Ranking variants of a minibinder against O-acetyl-ADP-ribose deacetylase

The target is O-acetyl-ADP-ribose deacetylase: MKIVQGDITRLDVDAIVNAANGQLAPGGGVCGAIHRAAGSDLAEACAKIGGCPTGEARITPGFDLKARYVIHAVGPVWHGGDSGEDEALAACYRNAIALANENGLRSIAFPAISTGIYGFPPERAATLAVEAAGKALAKHPKVERVIFCCFDDVSAKRHRNALAAYRKQP

The starting minibinder is: MSEEFKRLFSEIRALYSEYLAKYGMTPMAENAAKHMIEVAKAASDDEYYLGLKRDLIEVLKELLQ

Co-folded model of the target and the binder:
């Protein structure tokens, strides 16, 4: 697992993950950036899918992106932590890596999921992301490389701390 | 400032007020307020900021369900 700071829409990987909404519609934030960079064919492909439940993921072509595919993972809205938000977030990473494996994809890059307007506490989210991705990598050998693509240096530090803690576990 | 901007922001303020009345100043109320400030500073009709406004509306609606 690797942490980079940068623009996920510019990565040359097999798949990038979109922090998607349940309608799979163009949104703001990283979702808006991905749709803008991929071109309007992405929104058309998403519309044919017709939505995605929280915790689940769907795959589309990458269209005008350098990435070959977009994996759309729908993270939870934070309700305070007692509504299954941890498992739903972990399921996003698990299901996205499973889809990459099923499609023979060797590399996948994740943005932060649910930590913006959706309100998931960022340190908690980074810990869950690294743990879920690490477990999924062990189960899905075709996926060789997971990248956490962080928007800024604060998010990059959170993910580096989470990765260090994960590697110390027995 | 477009009519869509005014309408979306008015809807955000109404939903936020309803959430505060029902739940008070929760961590999600603080998060929503932070993002309301960001979208209010952006007096732009570009799709990025319209997308943020729509996302905030849907989050507040979900929290009120």
């Amino acid at each position: 697992m690797k942490i980079v700071q940068g623009d996920i829409t510019r990565l040359d990987v097999d798949a990038i993950v979109n922090a998607a909404n349940g309608q799979l519609a163009p949104g703001g934030g990283v979702c808006g950036a991905i749709h803008r960079a991929a071109g309007s064919d992405l929104a058309e492909a998403c519309a044919k899918i017709g939505g995605c439940p929280t915790g689940e993921a769907r795959i589309t072509p990458g269209f005008d992106l350098k990435a070959r595919y977009v994996i759309h993972a729908v993270g939870p809205v934070w309700h305070g932590g007692d509504s299954g938000e941890d498992e739903a977030l972990a399921a996003c990473y698990r299901n996205a890596i499973a889809l990459a494996n099923e499609n023979g994809l060797r590399s996948i890059a994740f943005p932060a999921i649910s930590t913006g307007i959706y309100g998931f506490p960022p340190e908690r989210a980074a810990t869950l992301a690294v743990e879920a991705a690490g477990k999924a990598l062990a189960k899905h050998p075709k996926v060789e490389r997971v990248i956490f693509c962080c928007f800024d240096d604060v998010s990059a530090k959170r993910h580096r701390n989470a990765l260090a803690a994960y590697r110390k576990q027995p | 400032m477009s009519e869509e901007f005014k309408r979306l922001f008015s809807e955000i303020r109404a939903l936020y007020s309803e959430y505060l009345a029902k739940y008070g100043m929760t961590p999600m109320a603080e998060n929503a307020a932070k993002h309301m400030i960001e979208v209010a500073k952006a007096a732009s009709d570009d799709e990025y900021y319209l997308g943020l406004k729509r996302d905030l509306i849907e989050v507040l609606k979900e929290l009120l369900q």

Every structure described here is a computed model of the binder on its target, and every binding outcome is a prediction drawn from those models, not a measurement.

1. Met28Phe, in the binder's second helix, is inferior by the score to the starting sequence, which remains the working design. Met28 rests against Trp78 and Gly119 in the target's loops, whereas the phenylalanine variant cannot be placed on the target with confidence. A flexible methionine may follow this surface in a way that a rigid ring cannot.

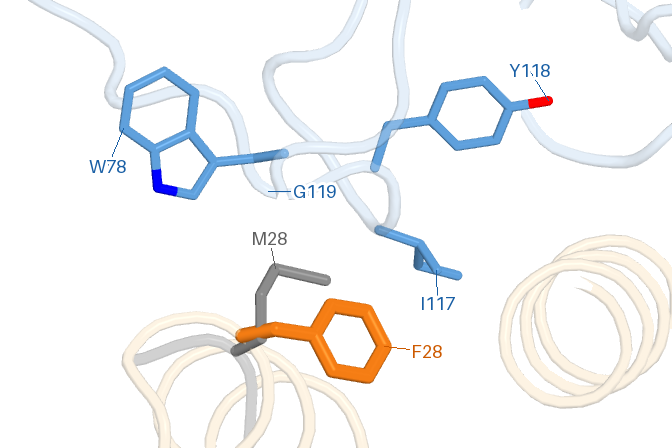
Met28Phe beside target Trp78, Ile117, Tyr118 and Gly119, with the old side chain in gray, the new one in orange and target residues in blue. These views use one predicted model apiece and draw its polar contacts as dashes; some don't hold up in repeat predictions, and the text doesn't count them.

2. Asp55Glu and Glu62Arg, made together in the third helix, give a far inferior score. In the working design, Asp55 hydrogen-bonds to the backbone of target Gly28, while Glu62 lies against target Val77 and His79 and hydrogen-bonds to the histidine. The variant has no reliable bound model. Lengthening one acid or reversing the other's charge could upset these bonds, but the pair does not separate the effects.

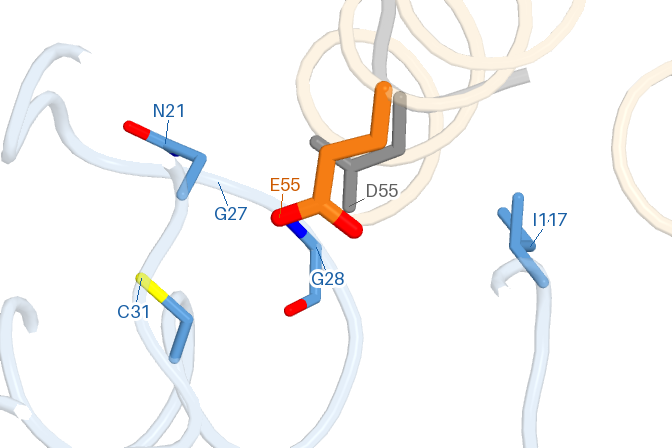
Asp55Glu among target Asn21, Gly27, Gly28, Cys31 and Ile117.

3. Asn31Gly is far inferior to the working design by the score. From the second helix, Asn31 hydrogen-bonds to the backbone of target Gly116 and Ile117. Glycine has no side chain to do this and also tends to loosen helices. Either effect might explain why the variant's placement becomes uncertain.

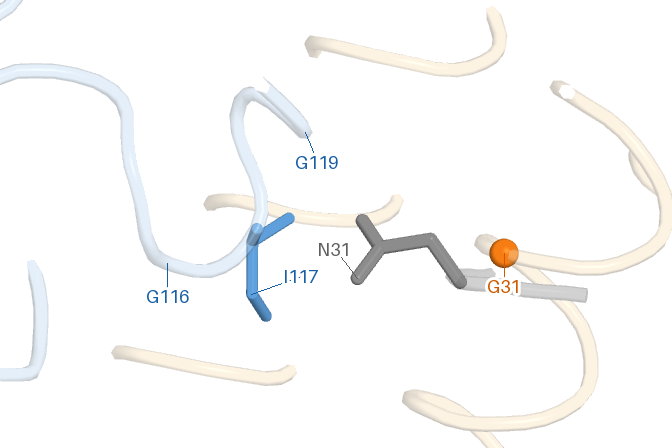
Asn31Gly next to target Gly116, Ile117 and Gly119.

4. Pairing Leu52Tyr with Glu62Arg yields an inferior score. Leu52, in the third helix, sits against target Gly28 and Ile117, where a tyrosine ring may be too bulky, and arginine again replaces the glutamate that bonds to target His79. No dependable complex emerges, and neither mutation is tested alone, so the cost cannot be assigned to one of them.

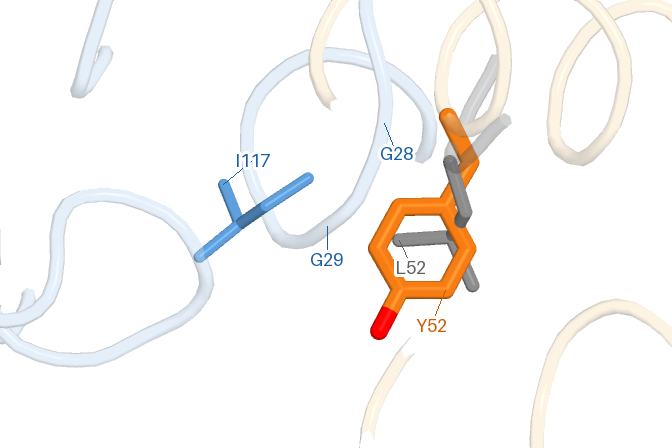
Leu52Tyr with target Gly28, Gly29 and Ile117.

5. With Met28Leu, the score is far inferior. Leucine is hydrophobic and close to methionine in size, yet the fit against target Trp78 and Gly119 gives way to an uncertain binding mode. Taken with the phenylalanine result, this suggests that the position needs the reach and flexibility of an unbranched chain as well as nonpolar character.

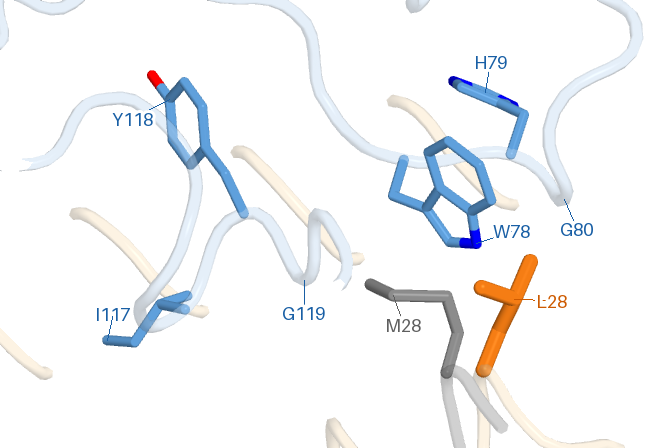
Met28Leu near target Trp78, His79, Tyr118 and Gly119.

6. Leu56Val, in the third helix, is inferior by the score. Valine still meets target Ile117 as leucine does, but binder Leu52, one turn away, loses its own contact with that residue. The shorter side chain probably alters how the binder closes around Ile117, so a mutation can keep its own contact and still disturb a neighbor's.

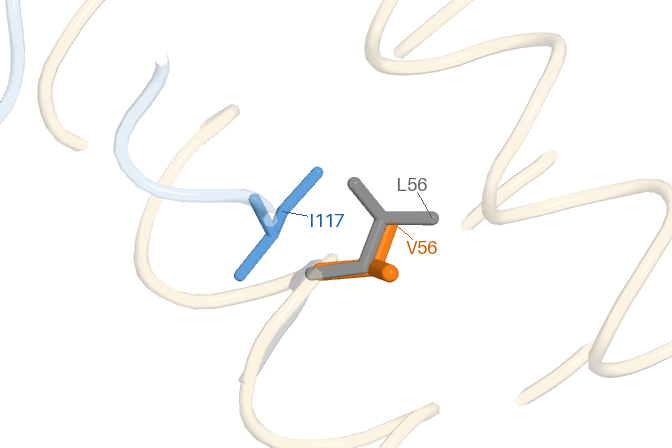
Leu56Val and target Ile117.

7. The variant carrying Asn31Leu and Tyr48Asn scores about level with the working design and is not kept. Leu31 only grazes target Gly116, Ile117 and Gly119, without asparagine's backbone hydrogen bonds. In the third helix, Tyr48's packing against target Gly29 gives way to faint contact between Asn48 and target Gly28, Gly29 and Arg36. Binder His35 also loses target Gly116, and binder Leu52 loses target Ile117. The contacts do not explain why the score holds up.

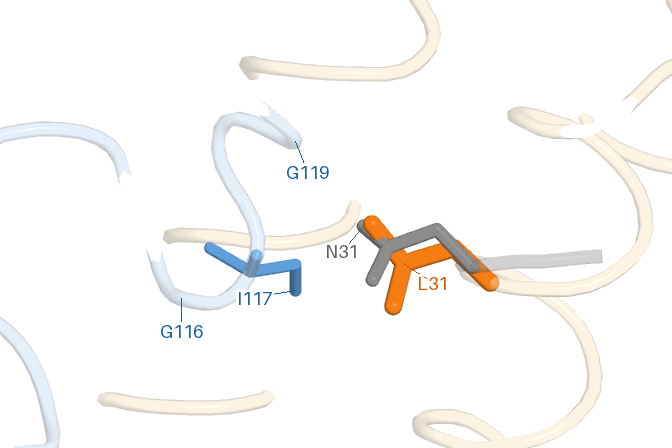
Asn31Leu alongside target Gly116, Ile117 and Gly119.

8. Leu56Phe produces a variant that is inferior by the score. Leucine's contact with target Ile117 is replaced by a model too uncertain to interpret. Since both the smaller valine and the larger phenylalanine fall short, this position appears to prefer a side chain of about leucine's volume.

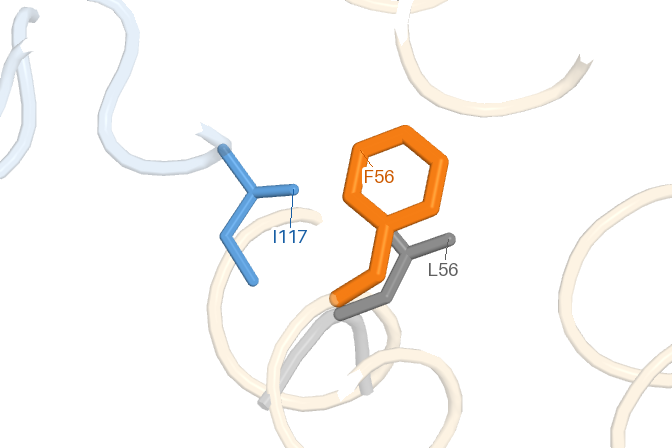
Leu56Phe shown with target Ile117.

9. Glu58Asp is superior by the score, and this variant becomes the working design. Glu58, in the third helix, has no consistent contact with the target, and Asp58 merely brushes target Gln23. The mutation keeps the negative charge while drawing it closer to the binder's backbone. So light a touch does not by itself account for the gain.

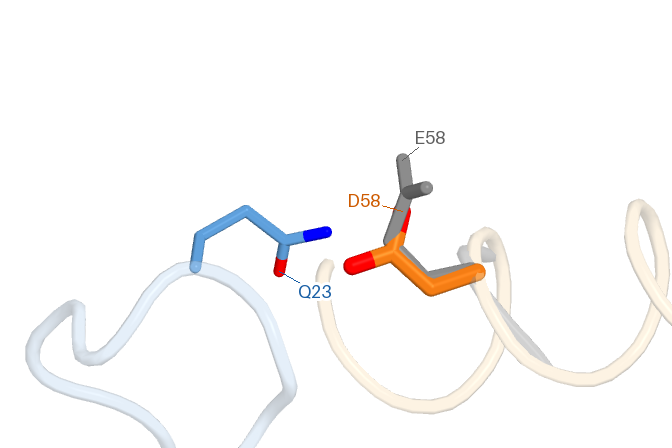
Glu58Asp near target Gln23.

10. Glu62Gln leaves the score essentially unchanged, and the working design keeps its glutamate. Gln62 still leans on target Val77 but gives up both the packing and the hydrogen bond with target His79. Neither the negative charge nor that bond seems essential when a side chain of similar shape occupies the position.

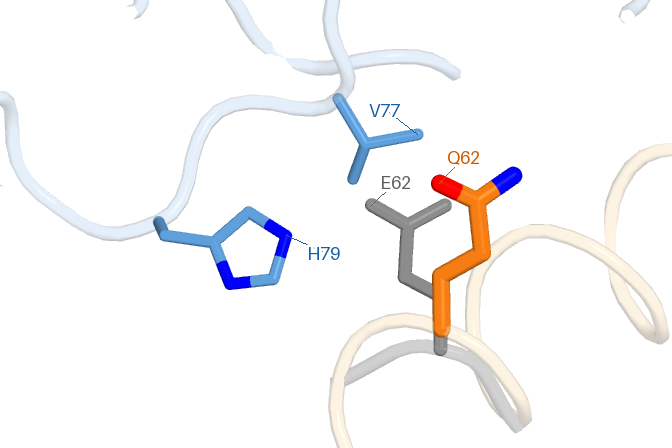
Glu62Gln beside target Val77 and His79.

11. Together, Leu52Met and Leu56Ile are superior by the score, and both are carried forward. Before the change, Leu52 lies against target Gly28 and Leu56 only skims target Ile117. Afterward, Met52 lightly touches target Gly28 and Gly29, while Ile56 settles against Ile117. Hydrogen bonds also appear from binder His35 to the backbone of target Ile117, and between the backbones of binder Gly51 and target Gly28. The reshaped nonpolar side chains may seat the helices better against the loops, though neither mutation can be credited alone.

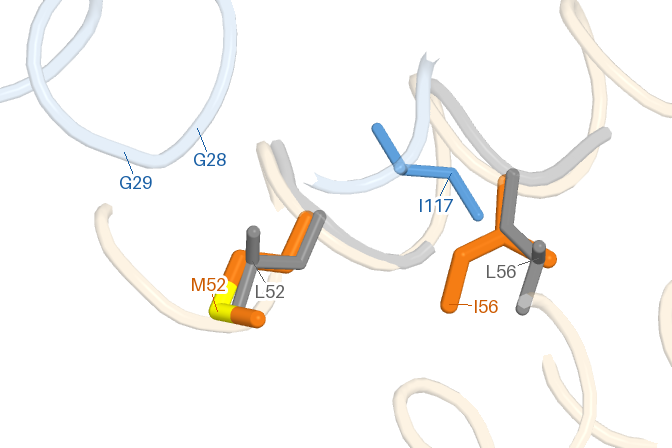
Leu52Met and Leu56Ile with target Gly28, Gly29 and Ile117.

12. By the score, Asp55Met is far inferior to the new working design. Asp55 contacts target Gly27 and hydrogen-bonds to the backbone of Gly28. Methionine spreads over target Gly27, Gly28 and Ile117 but lacks that bond, and binder His35 loses its bond to the Ile117 backbone too. Glycine-rich loops expose polar backbone groups, and extra nonpolar contact is apparently a poor substitute for pairing with them.

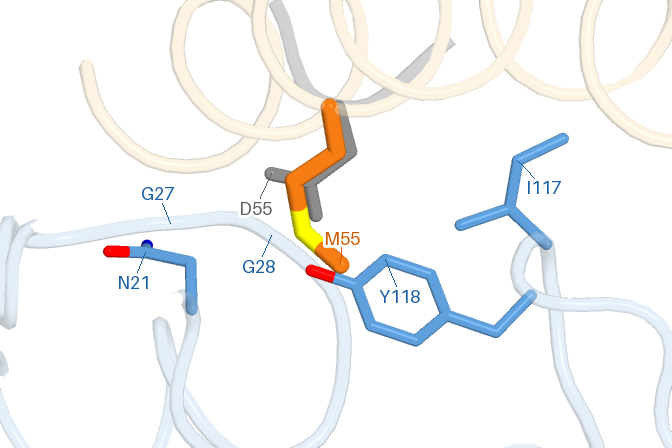
Asp55Met among target Asn21, Gly27, Gly28, Ile117 and Tyr118.

13. Met52Gln results in a far inferior score. Met52 makes only glancing contact with target Gly28 and Gly29, yet with glutamine the binder has no trustworthy position on the target. The side chains are similar in length, so polarity is the likelier cause. An amide may be poorly accommodated at the interface or between the binder's own helices.

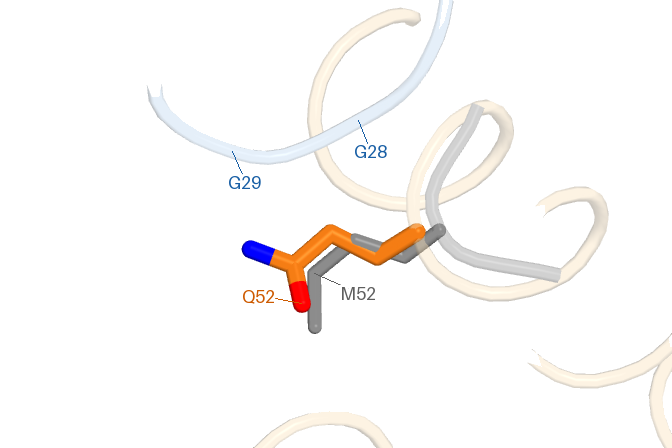
Met52Gln next to target Gly28 and Gly29.

14. Ala32Pro, within the second helix, is far inferior by the score. Ala32 just reaches target Ile117, and the proline variant yields no convincing bound arrangement. Proline lacks the backbone amide hydrogen that a helix relies on, so it probably distorts the segment that presents binder Met28, Asn31 and His35 to the target.

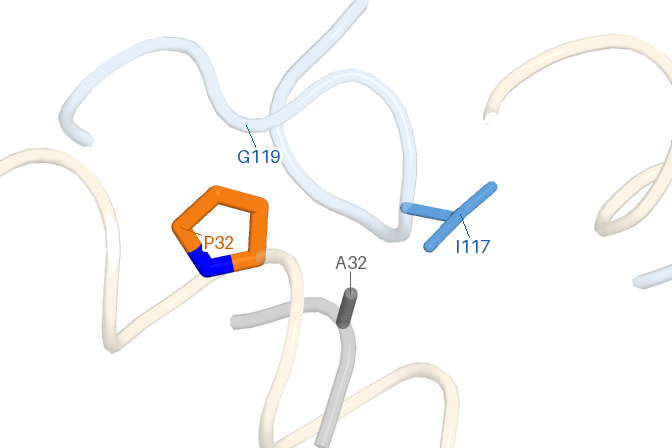
Ala32Pro, with the variant laid onto the earlier design's pose, near target Ile117 and Gly119.

15. The Leu63Ala variant is far inferior by the score. Near the end of the third helix, Leu63 nestles against target Val77 and His79, whereas alanine makes no lasting contact. Binder Met28 also loses target Trp78 and Gly119, and binder Glu62 loses its hydrogen bond to His79. Leucine seems to brace this whole end of the interface.

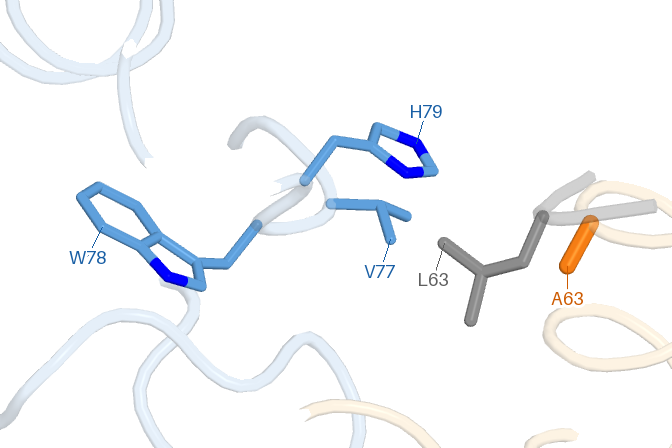
Leu63Ala beside target Val77, Trp78 and His79.

16. At the same position, Leu63Phe gives a far inferior score. The binder shifts on the target, and the ring finds no steady partner in place of target Val77 and His79. Binder Met28 parts from target Gly119, and binder Asp55 from target Gly27. With both alanine and phenylalanine faring poorly, the position appears to depend on leucine's size and shape.

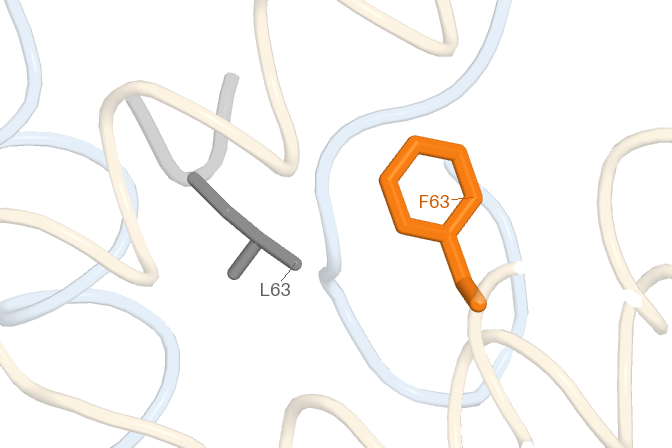
Leu63Phe, with the old binder laid onto the new pose and no target residue close enough to be drawn.

17. Asp55Glu, this time on its own, is far inferior by the score. Glutamate keeps the contact with target Gly27 and the hydrogen bond to the Gly28 backbone, and it adds a bond to target Asn21. However, the backbone bond between binder Gly51 and target Gly28 disappears. The longer side chain may hold the helix at a less favorable spacing from the loop, although the contacts alone hardly explain so large a drop.

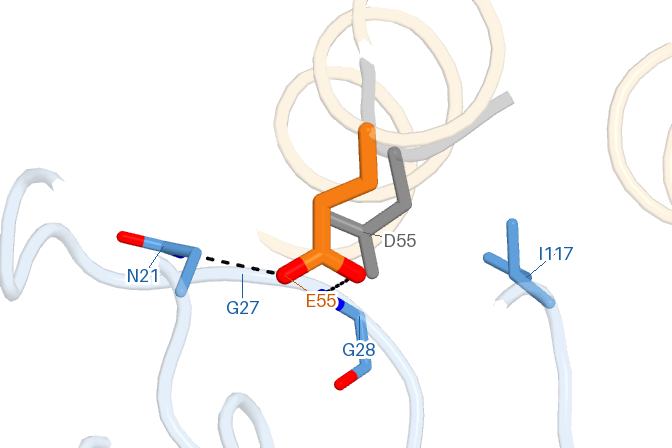
Asp55Glu with target Asn21, Gly27, Gly28 and Ile117.

18. Ala32Leu is superior by the score and joins the working design. Like alanine, leucine makes only marginal contact with target Ile117. Binder Asp55 gains packing against Ile117 while losing it with target Gly27, and the hydrogen bonds from binder His35 and Gly51 to the target backbone are lost. The larger side chain might fill space between the binder's helices, but the contact changes offer no clear reason for the improvement.

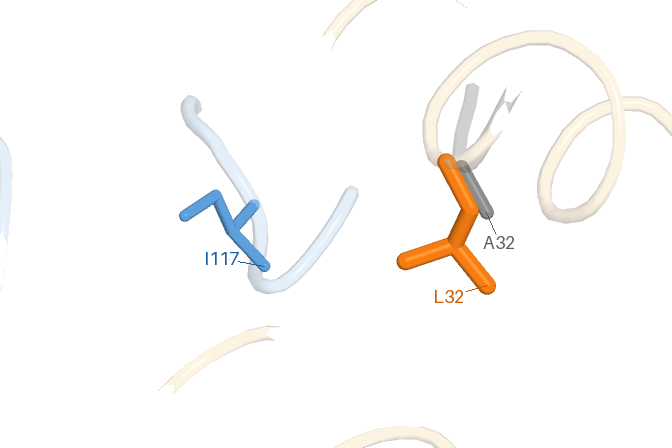
Ala32Leu and target Ile117.

The best design overall carries Ala32Leu, Leu52Met, Leu56Ile and Glu58Asp. It is far superior to the start by the score, and its interface is modeled with confidence. Its sequence is: MSEEFKRLFSEIRALYSEYLAKYGMTPMAENLAKHMIEVAKAASDDEYYLGMKRDIIDVLKELLQ

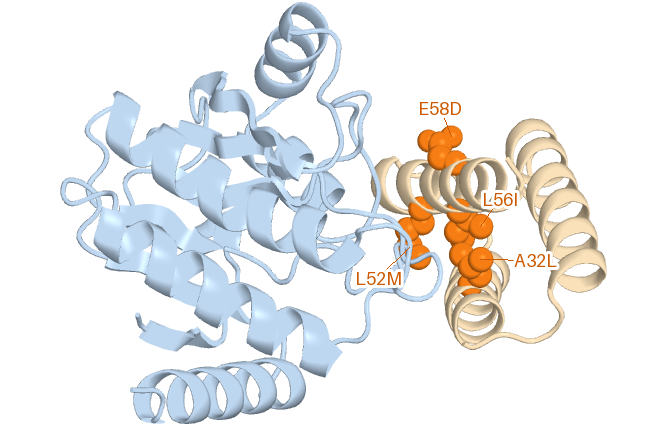
The whole final complex, with the target in pale blue, the binder in pale orange and the side chains that differ from the start as orange spheres.

The predictions favor a binder that surrounds target Ile117 with well-fitted side chains and offers polar partners to the exposed loop backbone nearby. Binder His35, Met52, Asp55, Ile56 and Val59 all lie against Ile117, with Val59 also reaching target Val77 and Tyr118. Methionine at 52 and isoleucine at 56 are favored as a pair. Leucine at 32 and aspartate at 58 each improve predicted binding despite little direct contact.

Among the binder's polar positions, 55 shows the clearest preference, for a short aspartate bonded to the backbone of target Gly28. Asn31 bonds to the backbone of target Gly116 and Ile117, and Tyr48 covers target Gly29, although replacing them jointly with leucine and asparagine is tolerated. At the target loop spanning Val77 to His79, the models favor a flexible methionine at binder position 28 and a leucine at 63, while 62 accepts glutamate or glutamine.

The predictions argue against aromatic rings at binder positions 28, 56 and 63, leucine at 28, smaller side chains at 56 and 63, glutamine at 52, longer side chains at 55, and the helix breakers glycine at 31 and proline at 32. Tyrosine at 52 and arginine at 62 are also suspect, though they appear only in combinations.